Antibody variants against a bacterial monooxygenase

A lysine on a strand of the antibiotic biosynthesis monooxygenase from Alphaproteobacteria offers a binder three things at once: a positive charge, a long hydrocarbon stem and a backbone open to hydrogen bonding. Beside it lie helices bearing both hydrophobic and acidic residues. This surface is the target for an antibody Fv.

Target sequence: MTTSRLAVTARFDIIPGKEAAFMKEMKKQAENSLSLEPDCHYFDICVDVDNPGRIILYELYEDAAAFEEHLASRHFAEFVETITPMITAKEIERWNRV

Starting design: VH: QVQLVQSGAEVKKPGSSVKVSCKASGGSFSQYYIHWVRQAPGQGLEWMGGIMPFINLIDYNQRFKGRVTITADESTSTAYMELSSLRSEDTAVYYCARTRGKLGLREPFEYWGQGTLVTVSS VL: DIVMTQTPLSLSVTPGQPASISCRSSQSVVNRKGLSLLHWYLQKPGQSPQLLIYFASNRYSGVPDRFSGSGSGTDFTLKISRVEAEDVGVYYCMQNAGSTFTFGQGTKLEIK

Predicted structure:
Amino acid sequence: MTTSRLAVTARFDIIPGKEAAFMKEMKKQAENSLSLEPDCHYFDICVDVDNPGRIILYELYEDAAAFEEHLASRHFAEFVETITPMITAKEIERWNRV
Amino acid sequence: QVQLVQSGAEVKKPGSSVKVSCKASGGSFSQYYIHWVRQAPGQGLEWMGGIMPFINLIDYNQRFKGRVTITADESTSTAYMELSSLRSEDTAVYYCARTRGKLGLREPFEYWGQGTLVTVSS
Amino acid sequence: DIVMTQTPLSLSVTPGQPASISCRSSQSVVNRKGLSLLHWYLQKPGQSPQLLIYFASNRYSGVPDRFSGSGSGTDFTLKISRVEAEDVGVYYCMQNAGSTFTFGQGTKLEIK
């Protein structure tokens, strides 16, 4: 069972004027993932240096099963429902961390 | 009321492709998995794969990998399954199904489309 | 792939009598949280499948209480305490614990 840890990048484009509300929810989700998911090892929130409406996340999970549990969690479902009307675009990608 | 409406029956020649659509209404779309299940005449059910549209996460039954492509369009609340290099044994009813719970790959299939008959014959 | 084996493959029941269907998996379908990833569907003649029981024992909304599911690990049972005419069809168990989701072969229920 050789495994690379699974890295996830997520990009969000935020509706102008909703940046503060989004960031509040994003920080809450980061805290929830790190505290409630034993196999979520890292969760960074970054804002574009020139565009406060452009957010990128770097997340690190033990493996694909850990990310599956993240997706299935109640706190993630609540996050998605809350932030969906705040964004104009999203892109989520998975990577093997070497 | 959640409803899944599939595209109509198709007759195809061997070696061609078919693309079946599954339009969801009456509920949210992007946060639920949509799965594809087929049933050959007189046979049981066979899972083909599924998609969670919000993050474009797709899982395929390896039996079909290389021949099946599953996609979703959030703006129209429609999932698609395309099966290529058709053979006569691909003759089946193709169902789409939506999971009971949001974001859970391992949720049961709560709502089912009406099925789309695909007939592959020369 | 996890192989799901249903028994019997066919049964014929007098109305009002009980029925029992077994589903066995080639390996455990329980996740690390103890949840059985095993579900039961009914396909009535000419219809799409419909959900009956999920996570081994939870009755889906609107399903009569004469239906019950039980079991854990690799052995699961669907019971109908008193079969009615509308119960006719093919019953399938499904596991979605593995990377490939698989169904049992189906059990055809008929009324005598």

All structures and changes in binding described here are computed predictions, unconfirmed by measurement. Antibody residues carry the prefix H: for the heavy chain or L: for the light chain, while unprefixed residues belong to the target. Numbering is sequential along each chain.

In the starting model, CDR-H2 lies against Lys90, Ile92, Arg94 and nearby helical residues, and framework residue H:Glu74 forms a salt bridge with Lys90. CDR-H3 meets Glu68, Phe76, Ala77 and Glu81, CDR-H1 touches Val80, and CDR-L1 reaches Glu69. Each round mutates the baseline, the best design so far, and is ranked against it.

Round 1. What happens on mutating H:arginine 106 to histidine in CDR-H3?

Result: The variant ranks worse and is set aside. H:Arg106 lies against Glu68 and forms a salt bridge with it. Histidine is shorter and mostly uncharged, so it probably cannot keep that pairing, although the variant has no reliable model to show this.

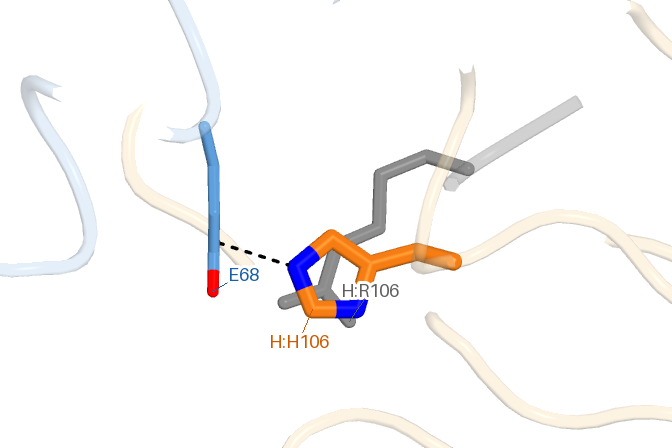
H:arginine 106 to histidine near Glu68, with the old side chain gray, the new one orange and the target blue. These views use one predicted model apiece and draw its polar contacts as dashes; the discussion ignores those that don't recur across predictions.

Round 2. How does the design fare with H:phenylalanine 54 to glutamate in CDR-H2?

Result: It ranks far worse, and phenylalanine stays. The ring of H:Phe54 rests on Val80 and Lys90, and a backbone hydrogen bond also links the residue to Lys90. The mutant cannot be placed with confidence. A likely reason for the drop is that glutamate removes hydrophobic surface and brings a charge next to a valine.

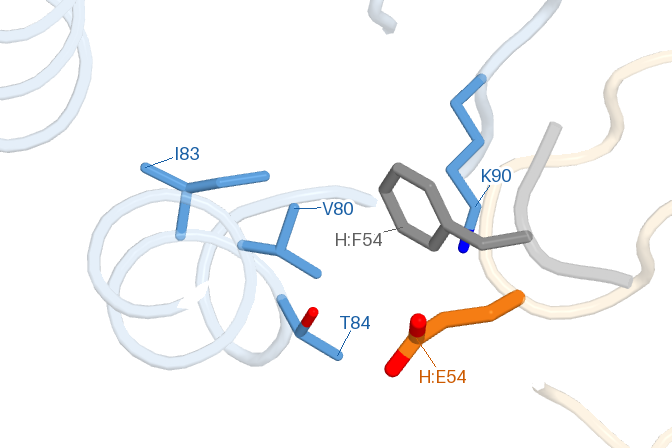
H:phenylalanine 54 to glutamate, with Val80, Ile83, Thr84 and Lys90.

Round 3. What comes of pairing H:glutamine 31 to phenylalanine in CDR-H1 with H:leucine 105 to arginine in CDR-H3?

Result: The ranking is about the same, and neither mutation is kept. H:Phe31 retains glutamine's contact with Val80 and adds Thr84. H:Arg105 lies against Glu68 as leucine does, without forming a salt bridge. Elsewhere, the backbone hydrogen bond between H:Phe54 and Lys90 disappears. The mutations may each be neutral or may offset one another.

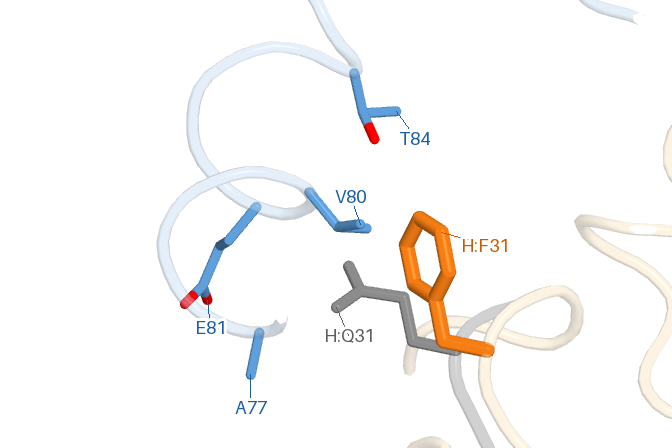
H:glutamine 31 to phenylalanine, with Ala77, Val80, Glu81 and Thr84.

Round 4. What is the effect of H:isoleucine 55 to leucine in CDR-H2?

Result: This variant ranks better and becomes the baseline. Isoleucine contacts Phe67, Leu71 and Ile92, whereas leucine contacts Phe76 and Ile92. In the light chain, L:Lys33 also comes to rest on Glu69. The two side chains are equal in size, so the gain may reflect how their branching fits the hydrophobic patch between helices and strand.

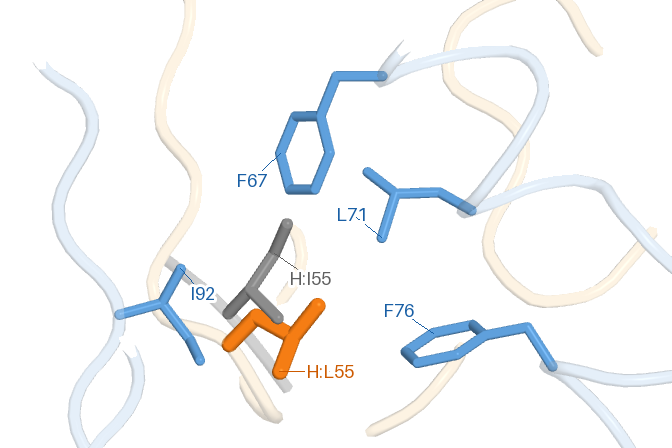
H:isoleucine 55 to leucine among Phe67, Leu71, Phe76 and Ile92.

Round 5. Where does H:methionine 52 to leucine, in the same loop, leave the design?

Result: It ranks about level with the baseline, which is retained. Neither side chain makes a lasting contact with the target, which plausibly explains why this hydrophobic exchange matters so little.

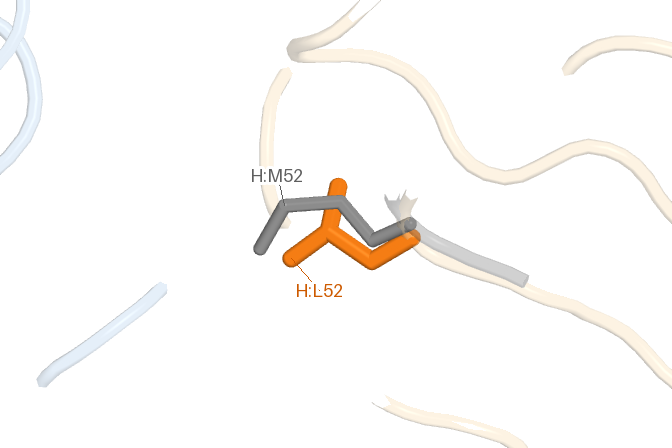
H:methionine 52 to leucine, with no target residue near enough to draw.

Round 6. How does H:phenylalanine 54 to tyrosine compare?

Result: The two rank about equally, so phenylalanine remains. Tyrosine preserves the packing against Val80 and Lys90. It adds a hydrogen bond to Thr84 and the backbone bond to Lys90, which the current baseline lacks, while H:Gln31 loses touch with Val80. The shared six-membered ring seems to do the work, with no net benefit from the added bonds.

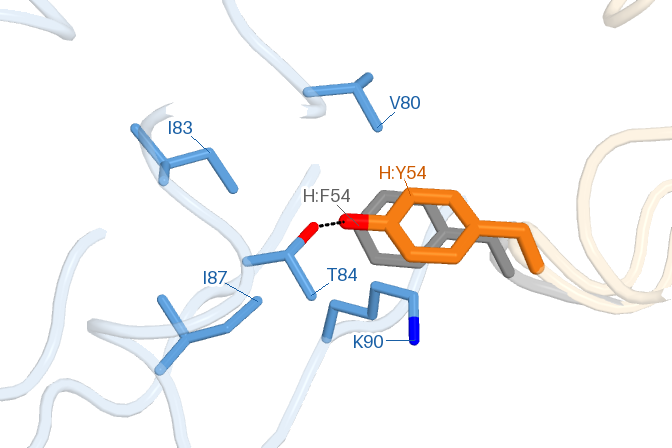
H:phenylalanine 54 to tyrosine, with Val80, Thr84 and Lys90 among its neighbours.

Round 7. In CDR-L1, what follows from L:lysine 33 to histidine?

Result: The rank hardly moves, and the mutation is not carried forward. Lysine leans on Glu69, and histidine keeps that contact while adding a hydrogen bond. The bond may simply make up for the loss of a positive charge near an acidic residue.

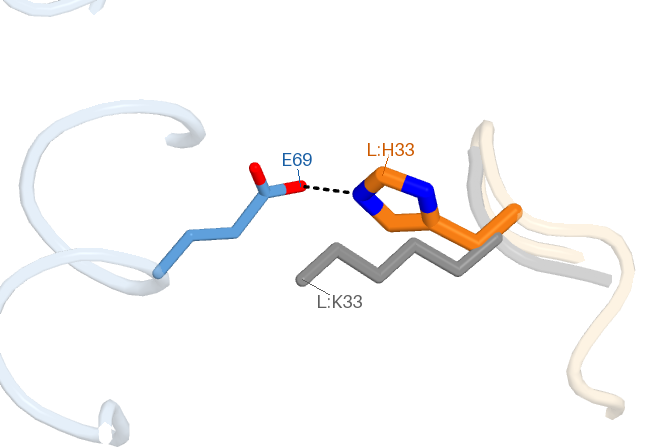
L:lysine 33 to histidine beside Glu69.

Round 8. And what of L:lysine 33 to tyrosine?

Result: Tyrosine ranks far worse and is dropped. Like histidine, it keeps lysine's contact with Glu69 and adds a hydrogen bond, so the contacts do not explain the difference. Its greater bulk is one possible cause.

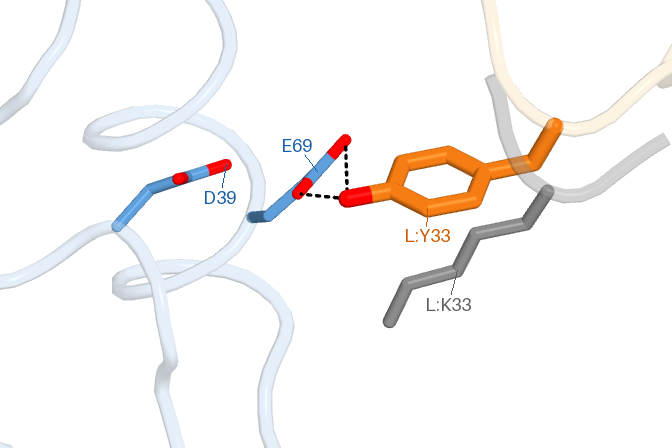
L:lysine 33 to tyrosine, with Asp39 and Glu69.

Round 9. What does H:leucine 57 to tryptophan do in CDR-H2?

Result: The design ranks worse, so leucine stays. In the baseline, H:Leu57 touches Phe67 and Arg94. Tryptophan keeps both, extends to Leu71 and Ile92, and hydrogen bonds to the Ile92 backbone. Meanwhile H:Leu55 trades Phe76 for Leu71. The large indole may be pushing its neighbour out of a favorable position, at a cost its own contacts do not repay.

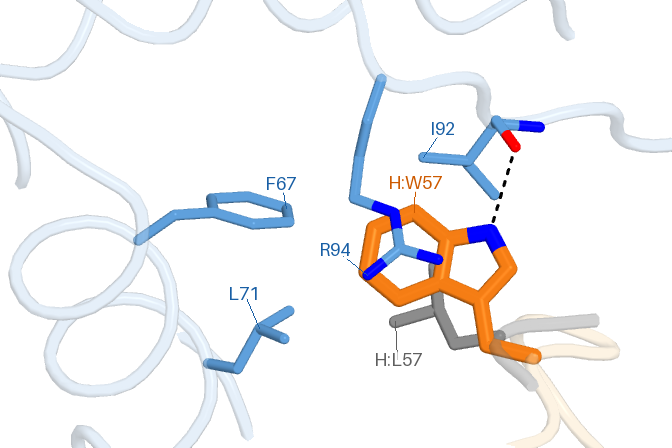
H:leucine 57 to tryptophan, with Phe67, Leu71, Ile92 and Arg94.

Round 10. How do H:leucine 57 to tyrosine and H:arginine 106 to asparagine fare together?

Result: The pair ranks far worse and is discarded. The original leucine contacts Phe67 and Arg94, and the arginine pairs with Glu68, but no dependable pose emerges for their replacements. Added bulk at H:57 and lost charge at H:106 echo rounds 9 and 1, though their shares of the decline cannot be separated.

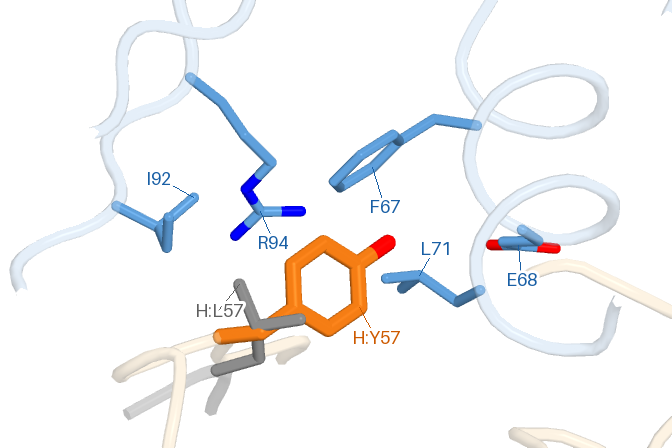
H:leucine 57 to tyrosine, with Phe67, Glu68, Leu71, Ile92 and Arg94.

Round 11. What changes with H:aspartate 59 to threonine in CDR-H2?

Result: The variant ranks about the same, leaving the baseline in place. Aspartate only grazes Arg94 in this model, and threonine has no stable target contact. L:Lys33 also slips off Glu69. Both lost contacts appear to contribute little here.

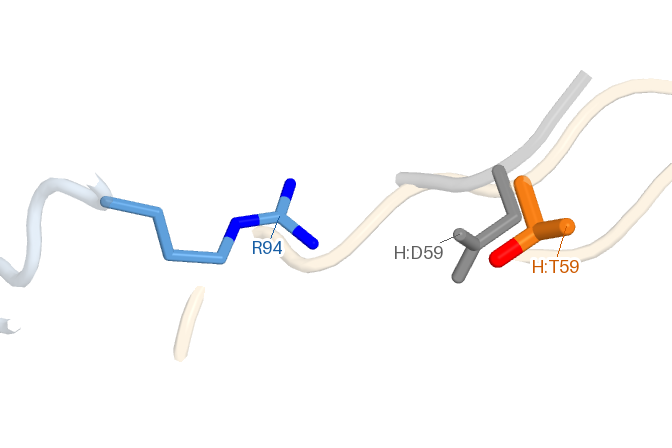
H:aspartate 59 to threonine near Arg94.

Round 12. How does the design respond to L:arginine 32 to lysine in CDR-L1?

Result: Its rank is essentially unchanged, and arginine is retained. L:Arg32, paired with Glu69 at the start, forms a salt bridge with Asp63 in this baseline. Lysine merely brushes Glu69, and L:Lys33 loses its contact there. A positive charge near this acidic patch may matter more than any particular pairing.

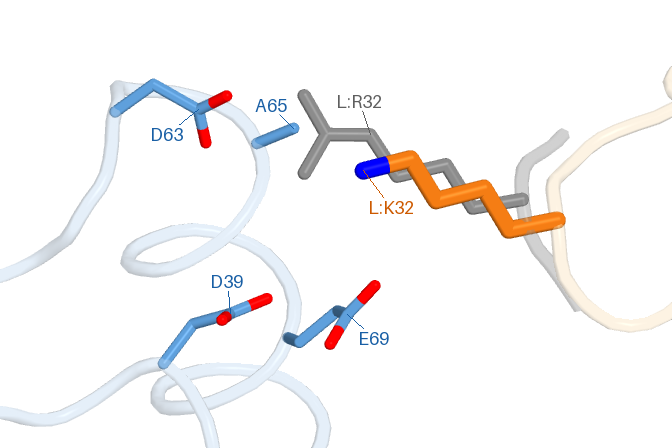
L:arginine 32 to lysine, with Asp39, Asp63, Ala65 and Glu69.

Round 13. Where does H:phenylalanine 54 to arginine rank?

Result: It ranks far worse and is not adopted. Arginine keeps the contacts with Val80 and Lys90, adds Thr84 and makes the backbone hydrogen bond to Lys90, which H:Leu55 now touches too. These contacts alone do not account for the fall. Plausibly, a flexible, positive side chain is a poor substitute for a nonpolar ring between a valine and a lysine.

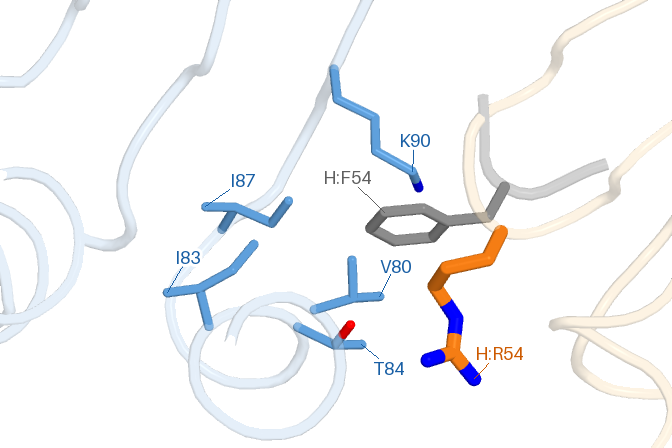
H:phenylalanine 54 to arginine, with Val80, Thr84 and Lys90 among its neighbours.

Round 14. What is the outcome of H:glycine 104 to asparagine in CDR-H3?

Result: The variant ranks far better and takes over as the baseline. Glycine has no persistent contact with the target, while asparagine settles against Ala72. A small alanine leaves room on the helix surface, and a modest side chain may fill it. Replacing glycine could also stiffen the loop, lowering the expected cost of ordering it on binding.

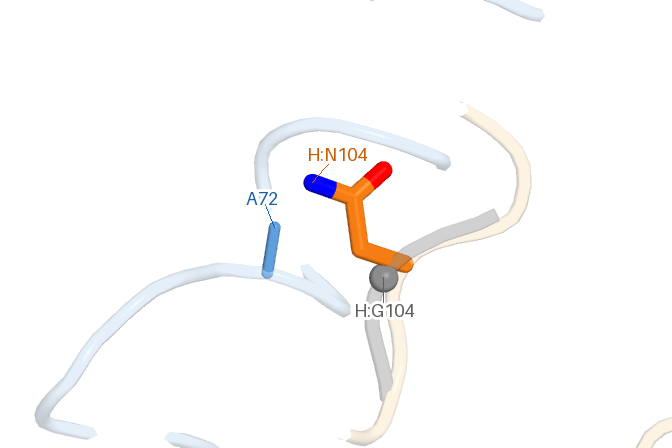
H:glycine 104 to asparagine beside Ala72.

Round 15. What happens when H:glutamine 31 to isoleucine accompanies H:methionine 52 to leucine?

Result: Together they rank better, and both enter the baseline. Glutamine rests on Val80, whereas isoleucine scarcely reaches it, and H:52 has no steady target contact before or after. The contacts therefore leave the gain unexplained. H:Leu52 alone is neutral in round 5, but that is a different baseline, so the credit stays with the pair.

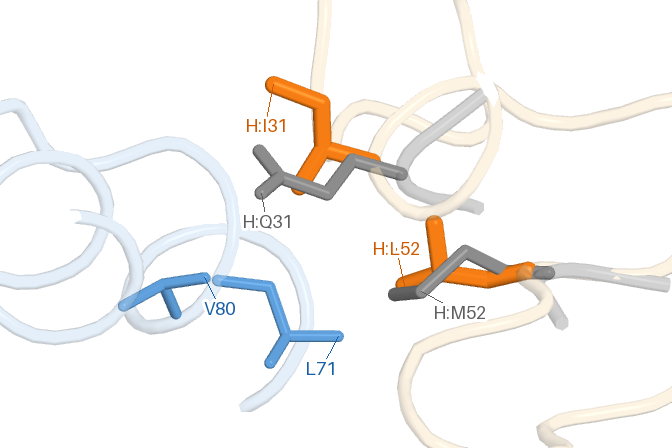
H:glutamine 31 to isoleucine and H:methionine 52 to leucine, with Leu71 and Val80.

Round 16. How does H:aspartate 59 to tyrosine affect the design?

Result: It ranks much as before, and aspartate stays. H:Asp59 now forms a salt bridge with Arg94, which tyrosine replaces with a glancing touch, and L:Lys33 again leaves Glu69. As in round 11, the position seems tolerant, perhaps because water competes for the charged groups and limits the value of pairing them.

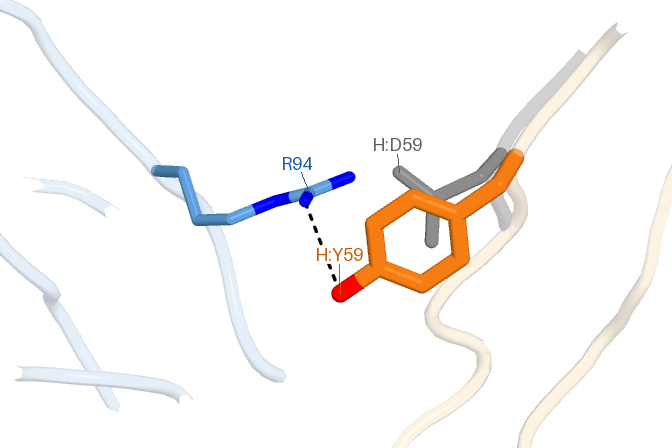
H:aspartate 59 to tyrosine near Arg94.

Round 17. What follows from H:phenylalanine 54 to histidine?

Result: Histidine ranks far worse, and the baseline stands. Both residues lie on Val80 and Lys90 and make the same backbone hydrogen bond, so the contacts do not distinguish them. Taken with glutamate, arginine and tyrosine, the outcome suggests a need for a large, mostly nonpolar ring, with histidine's being too small or too polar.

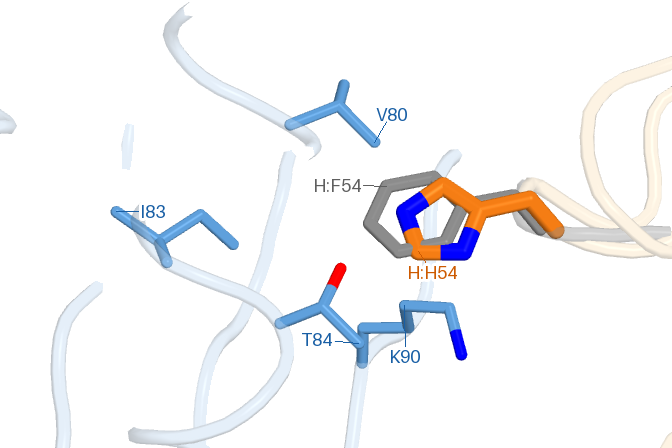
H:phenylalanine 54 to histidine, with Val80, Ile83, Thr84 and Lys90.

The best design overall is the one from round 15, carrying H:Ile31, H:Leu52, H:Leu55 and H:Asn104. It ranks far better than the start, and its interface is predicted with confidence.

Final design: VH: QVQLVQSGAEVKKPGSSVKVSCKASGGSFSIYYIHWVRQAPGQGLEWMGGILPFLNLIDYNQRFKGRVTITADESTSTAYMELSSLRSEDTAVYYCARTRGKLNLREPFEYWGQGTLVTVSS VL: DIVMTQTPLSLSVTPGQPASISCRSSQSVVNRKGLSLLHWYLQKPGQSPQLLIYFASNRYSGVPDRFSGSGSGTDFTLKISRVEAEDVGVYYCMQNAGSTFTFGQGTKLEIK

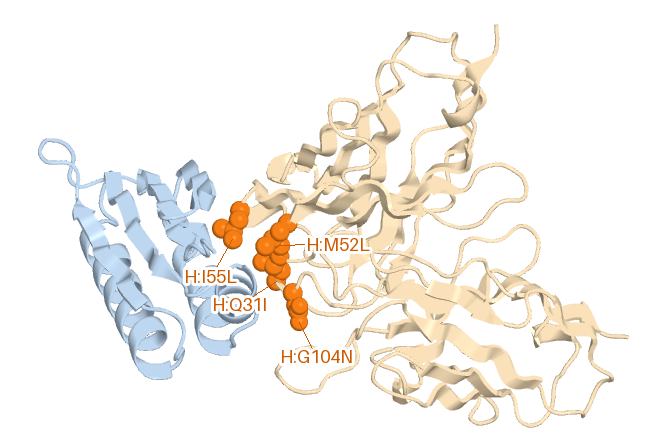
The whole final complex, with the target pale blue, the binder pale orange and the side chains that differ from the start as orange spheres.

The predictions favor a binder that covers the hydrophobic surface between the target's helices and strand with closely fitting side chains. That means phenylalanine or tyrosine at H:54 against Val80 and Lys90, leucine at H:55 against Leu71 and Ile92 in the final model, and leucine at H:57 along Arg94. In CDR-H3 they favor asparagine over glycine at H:104, facing Ala72, and arginine at H:106 to pair with Glu68. H:Ile31 and H:Leu52 are favored as a pair.

Around these positions, L:Arg32 pairs with Asp39 and Glu69, and L:Lys33 touches Glu69. Lysine is tolerated at L:32 and histidine at L:33, while H:59 accepts quite different side chains. The final model also has H:Leu103 on Phe76 and Ala77, H:Glu74 paired with Lys90, and a backbone hydrogen bond between H:Ile58 and Arg94, though no round tests these.

The predictions argue against charged residues or histidine at H:54, tryptophan at H:57, tyrosine at L:33 and giving up the arginine at H:106. On this surface, they reward suitable shape and chemistry more reliably than added contacts or hydrogen bonds.